# Substitutions in a nanobody against a DUF982 domain-containing protein

Target, a DUF982 domain-containing protein from Hyphomicrobiales: MRPVSVLVGLGVPVDITSVLDAYQLLNDWPVHSRDISHSIALNACKGVLTGEIETETARGLFMAFAKKHDLLAPETIPVLRHRHGGGSLRAQ

Starting nanobody, numbered sequentially along the chain: EVQLVESGGGLVQAGGSLRLSCAASGFTFSRGASGWYRQAPGKQRVVVASIFFKDAIYYSNSVKGRFTISRDNAKNTVYLQMNSLKPEDTAVYYCAKSHSVIAPRNESDWQYWGQGTQVTVSS

Predicted structure:
């Protein structure tokens, strides 16, 4: 699977490099925060693991979930753009 | 049913080292997040270090380069190695765990907390 960089915890980037990684993240997602985008992505990842869904399809749906939940890491480009969102890191 | 027990706290002179342990009792998952928080007298409890999905690690700026978080999934234990200790590190240290691999962003996102262990650093 082409990597998808996501932010975990207090803004720490991690690469999701396999459908299994994506599945584990989705399967451990907090229950009260599970929405339709979570269900779609989780089912797509399950389908890849059973051979019913293409990896690229599950990757696209996982990216949509990650985008909706503000998990995507900023792109590495020469000119950085500020991420819009309220997930501030709190030191102390 | 899950219980977290911190150990390894105590009194140490400035420049010294301590290693905190947080053992989970009962059956727990190895994929979630673990973290260390501390609370100095009269202050808010604040994050010290956290370890997340795929061993992604966060350190607060005040401890970077001095503290190291690690975990042993076979023992359901998370550690905090504290080196070059300073009097300002004096606090009650708490371990926390969460099922979530997205990792808690706020104190309220942690599902399990230990009772705390006192660390006192004398000058």
């Amino acid at each position: 699977m082409r990597p998808v960089s996501v932010l975990v915890g207090l803004g720490v980037p991690v690469d999701i490099t396999s459908v299994l990684d994506a599945y584990q993240l989705l399967n451990d997602w907090p229950v009260h925060s599970r929405d339709i985008s979570h269900s779609i992505a989780l089912n797509a990842c399950k389908g890849v693991l059973t051979g019913e869904i293409e990896t690229e399809t599950a990757r696209g749906l996982f990216m949509a979930f990650a985008k909706k939940h503000d998990l995507l890491a900023p792109e590495t480009i020469p000119v950085l753009r500020h991420r819009h969102g309220g997930g501030s890191l709190r030191a102390q | 049913e899950v219980q977290l027990v911190e150990s390894g706290g105590g009194l140490v002179q400035a420049g010294g080292s301590l290693r905190l342990s947080c053992a989970a009792s009962g059956f727990t998952f190895s994929r979630g997040a673990s973290g260390w928080y501390r609370q100095a007298p009269g202050k808010q409890r604040v994050v010290v270090a956290s370890i997340f999905f795929k061993d992604a690690i966060y350190y607060s700026n005040s401890v970077k380069g001095r503290f190291t978080i690690s975990r042993d999934n076979a023992k359901n234990t998370v550690y905090l190695q504290m080196n070059s200790l300073k009097p300002e590190d004096t606090a009650v240290y708490y371990c926390a765990k969460s099922h979530s691999v997205i990792a808690p962003r706020n104190e309220s996102d942690w599902q399990y907390w230990g009772q705390g262990t006192q660390v006192t650093v004398s000058s």

All structures and effects described here were predicted by a structural model and have not been verified by measurement.

1. The first mutant changed the binder's phenylalanine 52 to methionine and histidine 99 to threonine: a probable improvement in predicted binding. In CDR2, Phe52 had rested against the target's Val8, Gly9 and Val12, and Met52 kept the first two. In CDR3, His99 had grazed target Asp28, while Thr99 made no lasting contact. Elsewhere, the binder's Phe53, Tyr58 and Arg105 gained packing against target Val14, Val12 and Leu10, respectively, although its Ile102 lost a backbone hydrogen bond to target Gly9. A flexible methionine may have let its neighbors settle closer than a rigid ring did, but neither substitution was tested alone. Both were carried forward in the running best.

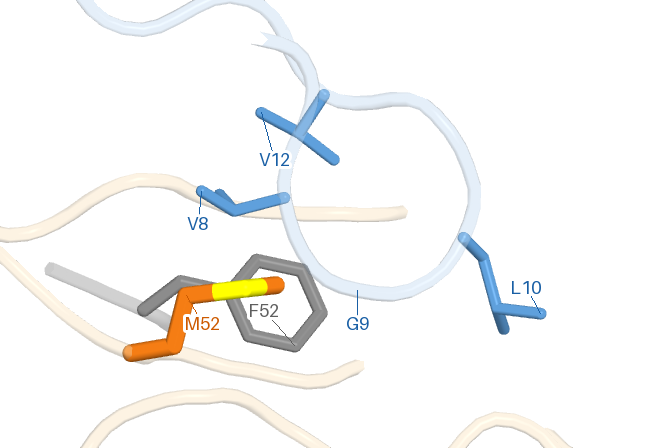
Phenylalanine 52 to methionine, with the old side chain in gray, the new one in orange, and target Val8, Gly9, Leu10 and Val12 in blue. Only one of the repeated predictions is pictured each time, with dashes for its possible hydrogen bonds; only those that persist from model to model count as bonds in the text.

2. With methionine 52 changed to serine and serine 100 to leucine, the binder was predicted to bind far less readily. Met52 had covered target Val8 and Gly9, and Ser100 in CDR3 had formed a hydrogen bond to the backbone of target Asp28. The mutant could not be placed reliably, so its contacts were unknown. Serine offers little nonpolar surface and a leucine side chain cannot form hydrogen bonds, so either change could have hurt. Neither was kept.

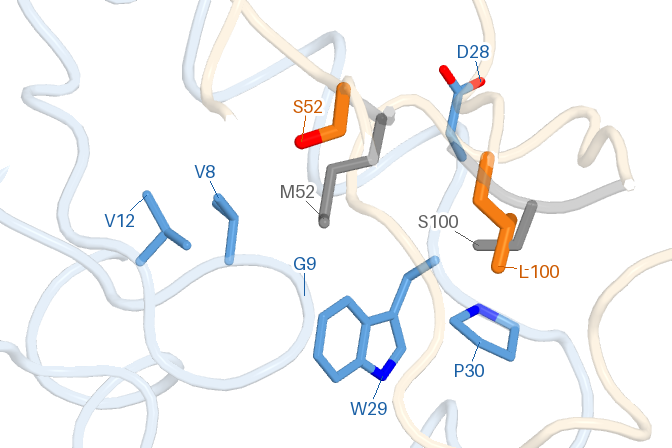
Methionine 52 to serine and serine 100 to leucine, with target Val8, Gly9, Val12, Asp28, Trp29 and Pro30.

3. The mutant combining alanine 56 to tyrosine and isoleucine 102 to tyrosine was expected to grip the target much less tightly. Ala56 in CDR2 had lain against target Val12, and Ile102 in CDR3 against target Val8 and Trp29. No dependable arrangement of the complex emerged. One or both bulky rings may have crowded sites that suited smaller aliphatic groups, and the pair was dropped.

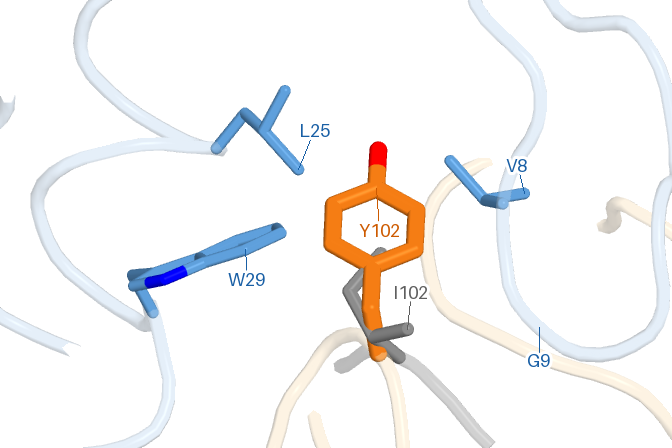
Isoleucine 102 to tyrosine, overlaid on the earlier design's pose, with target Val8, Gly9, Leu25 and Trp29.

4. Relative to the running best, proline 104 to aspartate was predicted to disfavor complex formation. Pro104 in CDR3 had no consistent contact with the target, and the mutant's placement was uncertain, so contacts did not explain the result. Proline restricts the backbone and may have helped shape the loop. It was retained.

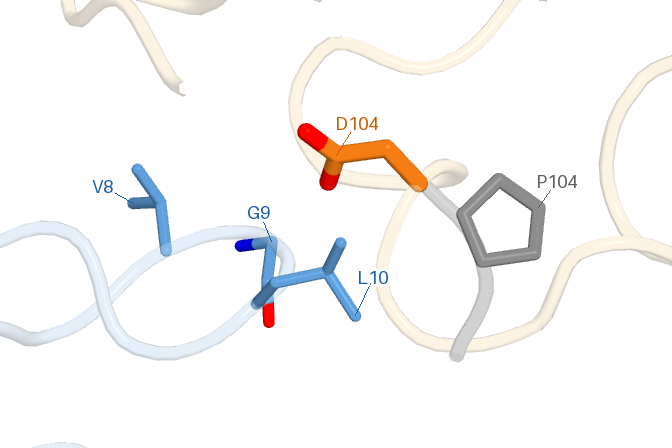
Proline 104 to aspartate, with target Val8, Gly9 and Leu10.

5. Arginine 105 to glycine seemed to diminish the computed affinity. Arg105 in CDR3 had leaned on target Gly9 and Leu10 and made a hydrogen bond to the Gly9 backbone. Glycine, having no side chain, only brushed Leu10. Losing this attachment probably accounted for the decline, perhaps along with added loop flexibility. The running best was unchanged.

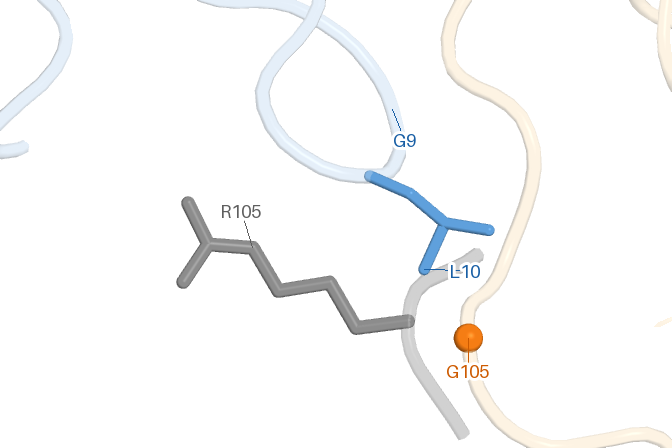
Arginine 105 to glycine, with target Gly9 and Leu10.

6. Arginine 105 to aspartate was a probable improvement in modelled binding. Asp105 traded arginine's packing and its bond to target Gly9 for a hydrogen bond to the backbone of target Leu10. Nearby, the binder's Ala103 gained a backbone-to-backbone hydrogen bond with target Val8 and packing against Leu10, while its Phe53 exchanged target Val14 for Val8. A short side chain that can accept a bond from a backbone amide may have drawn CDR3 into better register with the target's strand. This mutant became the running best.

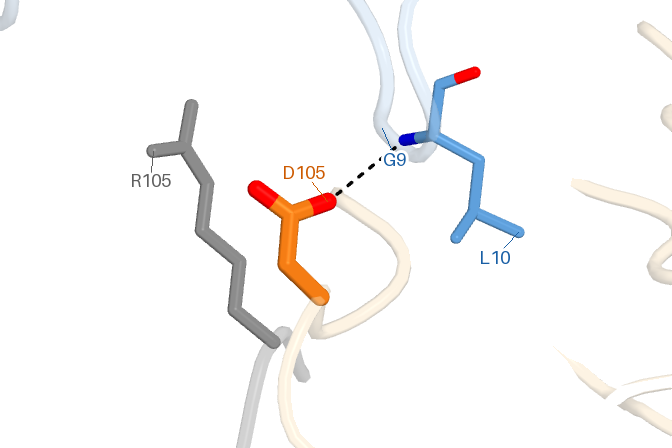
Arginine 105 to aspartate, with target Gly9 and Leu10.

7. With isoleucine 57 changed to threonine and proline 104 to aspartate, the binder was predicted to bind less readily. Position 57 in CDR2 only skimmed target Val12 with either side chain. Asp104 pressed against target Leu10, which proline had merely grazed, but the binder's Ala103 lost both its bond to Val8 and its packing against Leu10. The binder's Phe53 left target Val8 for Val14 and Asp21, and its Ala56 gained contact with Val12. The new contacts apparently did not repay the losses, and the pair was not carried forward.

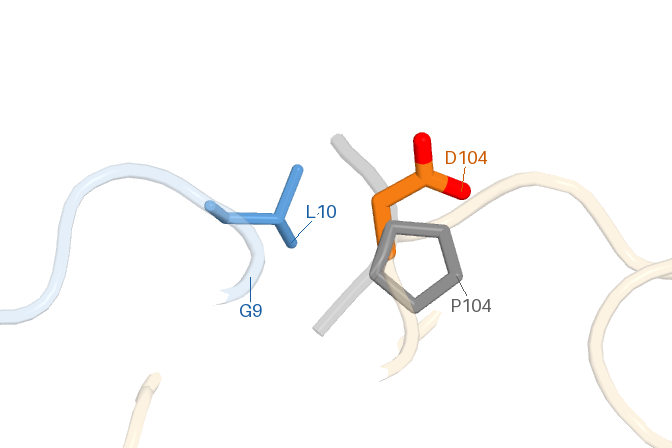
Proline 104 to aspartate in the double mutant, with target Gly9 and Leu10.

8. The form carrying phenylalanine 53 to tyrosine and alanine 56 to tryptophan was expected to hold the target far less tightly. Phe53 in CDR2 had nestled among the target's strand residues Val8 and Ile16 and helix residues Gln24 and Leu25. Ala56 had lightly touched target Val8, Val12 and Val14. The mutant had no trustworthy placement. A hydroxyl buried in a largely nonpolar pocket, or a large indole where a methyl group had fitted, could each have been responsible. Both were discarded.

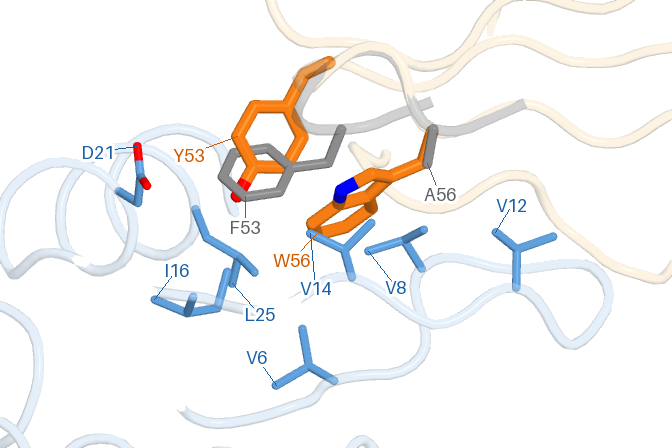
Phenylalanine 53 to tyrosine and alanine 56 to tryptophan, overlaid on the earlier design's pose, with target Val8, Val12, Val14, Ile16 and Leu25.

9. Proline 104 to aspartate, now alone on the running best containing Asp105, again disfavored complex formation in the prediction. Asp104 lay against target Gly9 and Leu10, where proline had only brushed Leu10. The binder's Val101 gained a backbone hydrogen bond with target Asp28, and its Ala56 gained packing against Val12. However, as in mutant 7, Ala103 lost its hold on target Val8 and Leu10, and Phe53 shifted from target Val8 to Val14. The aspartate was thus sufficient for those losses, suggesting that proline mattered by positioning its neighbors. Pro104 stayed.

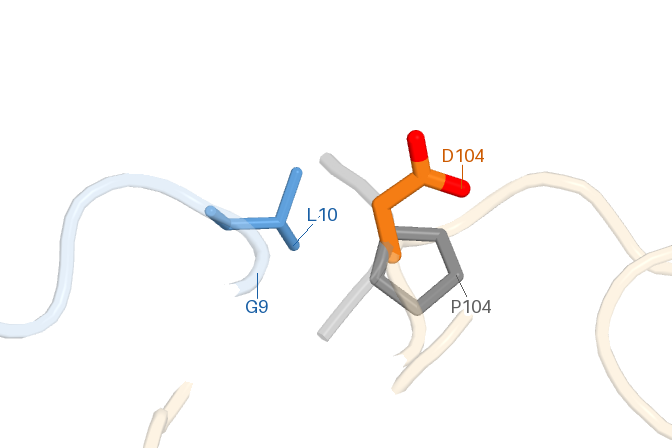
Proline 104 to aspartate, beside target Gly9 and Leu10.

10. Tyrosine 58 to threonine sharply diminished the predicted affinity. Tyr58 in CDR2 had spanned target Leu10 and Val12, and without it the complex could not be modelled with confidence. Threonine was probably too short to cover these two nonpolar side chains as a broad ring could. Tyrosine was kept.

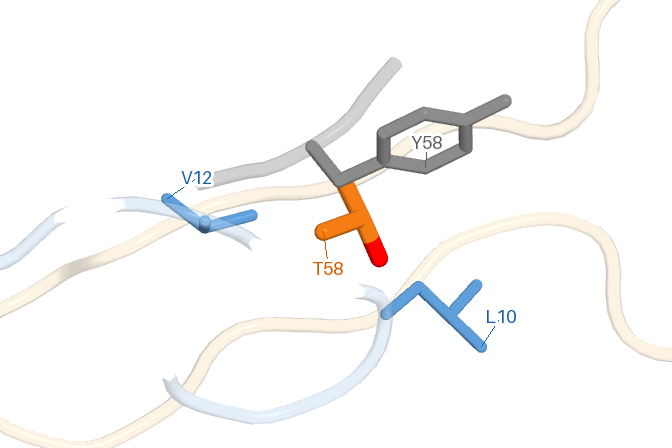
Tyrosine 58 to threonine, with target Leu10 and Val12.

11. Phenylalanine 53 to leucine was a large impairment in computed binding. The ring had contacted target Val8, Ile16, Gln24 and Leu25, whereas the leucine mutant found no reliable position. Since leucine is also hydrophobic, the result suggested that this pocket needed the size or flat shape of phenylalanine as well. The substitution was rejected.

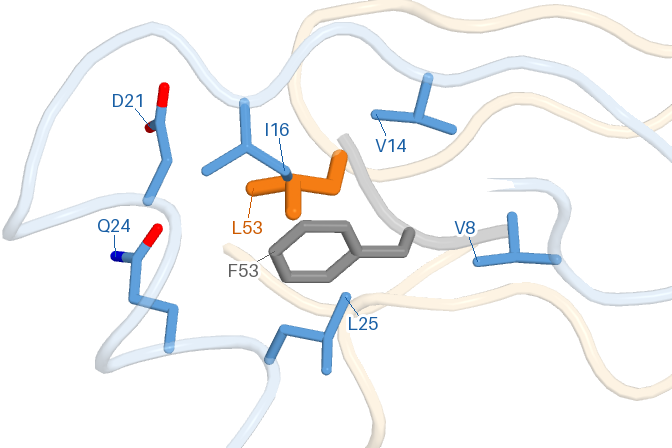
Phenylalanine 53 to leucine, with target Val8, Val14, Ile16, Asp21, Gln24 and Leu25.

12. With arginine 31 changed to asparagine and phenylalanine 53 to glutamate, the binder was expected to bind much less readily. Arg31 in CDR1 had made only glancing contact with target Asp28 in the running best, while Phe53 had filled the pocket between strands and helix. The new contacts could not be determined. Placing glutamate in that nonpolar site was probably costly, and both changes made the binder more negative near target Asp21 and Asp28. Their effects could not be separated, and neither was kept.

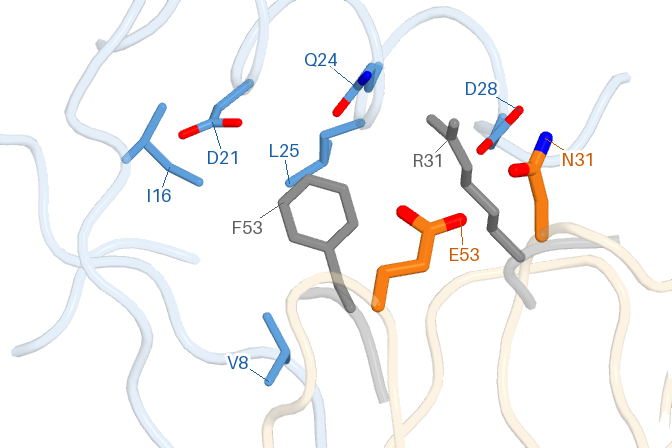
Phenylalanine 53 to glutamate and arginine 31 to asparagine, overlaid on the earlier design's pose, with target Val8, Ile16, Asp21, Gln24, Leu25 and Asp28.

13. The phenylalanine 53 to valine mutant was predicted to grip the target far less tightly. No convincing bound arrangement was found. Valine is shorter even than leucine, and presumably could not bridge from target Val8 and Ile16 to Gln24 and Leu25 as the ring had. The running best stood.

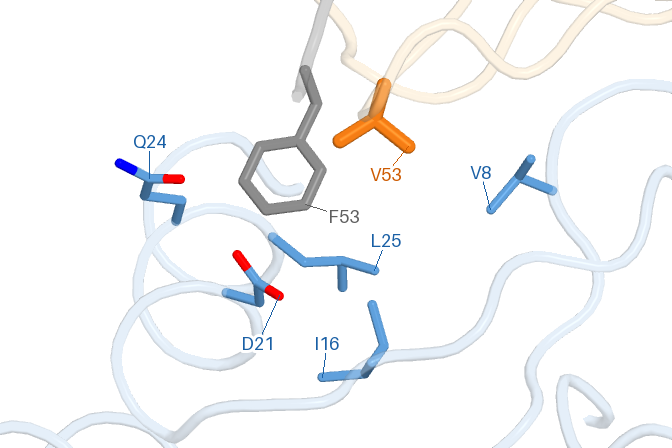
Phenylalanine 53 to valine, with target Val8, Ile16, Asp21, Gln24 and Leu25.

14. Relative to the running best, isoleucine 57 to leucine together with tyrosine 58 to isoleucine strongly disfavored the modelled complex. Ile57 had scarcely reached target Val12, whereas Tyr58 had covered both Leu10 and Val12. The mutant's placement was unresolved. Given mutant 10, loss of the ring was the likelier cause, although a contribution from Leu57 could not be excluded. Both were set aside.

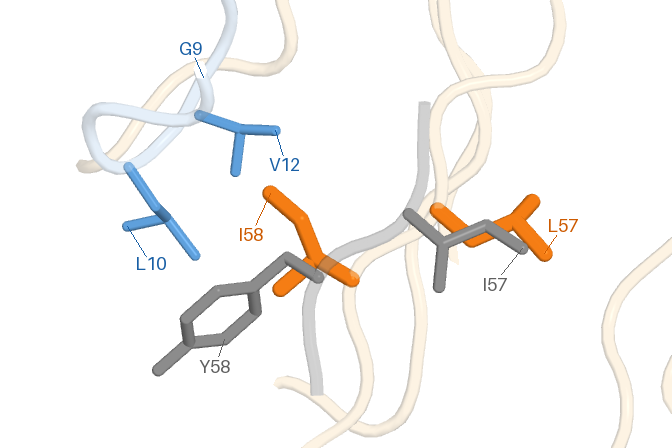
Tyrosine 58 to isoleucine and isoleucine 57 to leucine, with target Gly9, Leu10 and Val12.

15. Valine 101 to tryptophan seemed to diminish the predicted affinity greatly. Val101 in CDR3 had rested against target Asp28, and tryptophan kept that contact while adding a hydrogen bond to the same residue. The contacts therefore did not explain the decline, though accommodating so large a ring may have strained the loop. Valine remained.

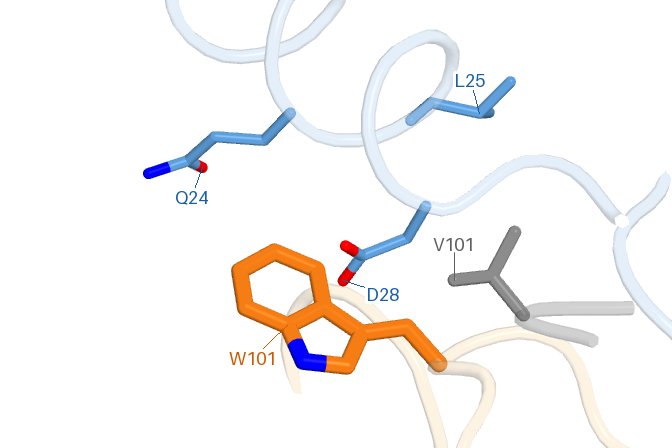
Valine 101 to tryptophan, with target Gln24, Leu25 and Asp28.

16. Alanine 103 to valine was a probable impairment in modelled binding. Val103 preserved alanine's backbone hydrogen bond with target Val8 and its packing against Leu10, but the binder's Asp105 lost its bond to the Leu10 backbone. The branched side chain may have nudged that part of CDR3 out of position. Alanine was retained.

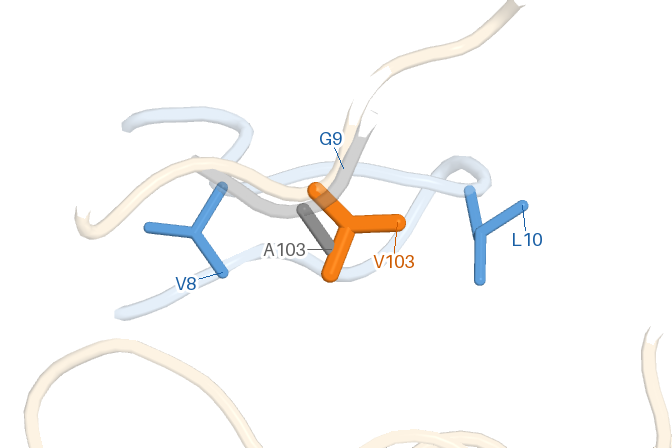
Alanine 103 to valine, with target Val8, Gly9 and Leu10.

17. With phenylalanine 53 changed to serine, the binder was predicted to bind far less readily. Its position on the target became uncertain. A small polar side chain would probably have left the space among target Val8, Ile16, Gln24 and Leu25 unfilled, consistent with the other replacements lacking a ring. Phe53 stayed.

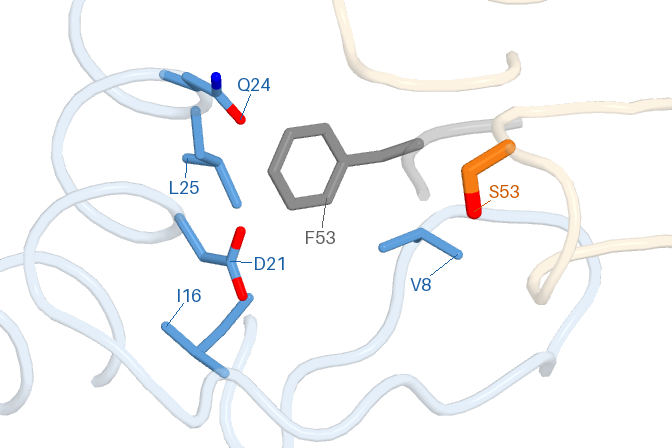
Phenylalanine 53 to serine, overlaid on the earlier design's pose, with target Val8, Ile16, Asp21, Gln24 and Leu25.

18. The isoleucine 57 to threonine form was expected to grip the target more tightly. Both side chains only skimmed target Val12, and the one gain lay elsewhere, where the binder's Arg31 settled against target Asp28. Local contacts did not explain the benefit, although threonine keeps isoleucine's branching while being more polar, which may have suited the rim of the interface. In mutant 7, any benefit had apparently been masked by Asp104. This time the substitution was carried forward.

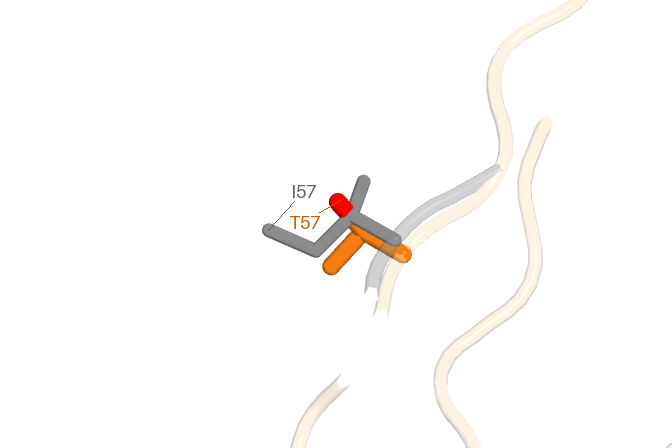
Isoleucine 57 to threonine, with no target residue near enough to be drawn.

The best design overall was mutant 18, which combined phenylalanine 52 to methionine, isoleucine 57 to threonine, histidine 99 to threonine and arginine 105 to aspartate. It was predicted to bind far better than the starting nanobody, and its interface was modelled with confidence.

Best design: EVQLVESGGGLVQAGGSLRLSCAASGFTFSRGASGWYRQAPGKQRVVVASIMFKDATYYSNSVKGRFTISRDNAKNTVYLQMNSLKPEDTAVYYCAKSTSVIAPDNESDWQYWGQGTQVTVSS

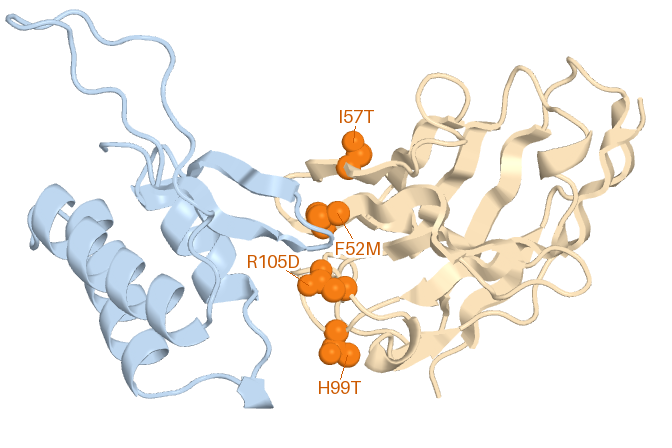
The whole final complex, with the target in pale blue, the binder in pale orange and the side chains that differ from the start as orange spheres.

The predictions favored a binder whose CDR2 fitted closely over the target's nonpolar surface. Phenylalanine at 53 filled the pocket formed by target Val8, Ile16, Gln24 and Leu25, and an aromatic tyrosine at 58 covered Leu10 and Val12. A long nonpolar methionine at 52 lay across target Val8, Gly9 and Val12, although its benefit was never separated from that of Thr99. Beside this core, the binder's positive Lys54 and Arg31 formed salt bridges with target Asp21 and Asp28, respectively, though neither was tested alone.

In CDR3, the predictions favored a loop that met the target's backbone. This meant a small alanine at 103 bonded to target Val8, an aspartate at 105 bonded to target Leu10, and a proline between them. An aliphatic isoleucine at 102 added packing against target Val8, Trp29 and Leu71. At the edge of CDR2, threonine was preferred to isoleucine at 57.

The predictions disfavored removing the ring at 53 or 58, enlarging 101 to tryptophan or 103 to valine, and placing aspartate at 104 or glycine at 105. Large aromatics at 56 and 102 also fared poorly, though they were tried only in double mutants. An added contact was no assurance of better predicted binding, particularly when it came at the cost of a hydrogen bond to the backbone of target Val8.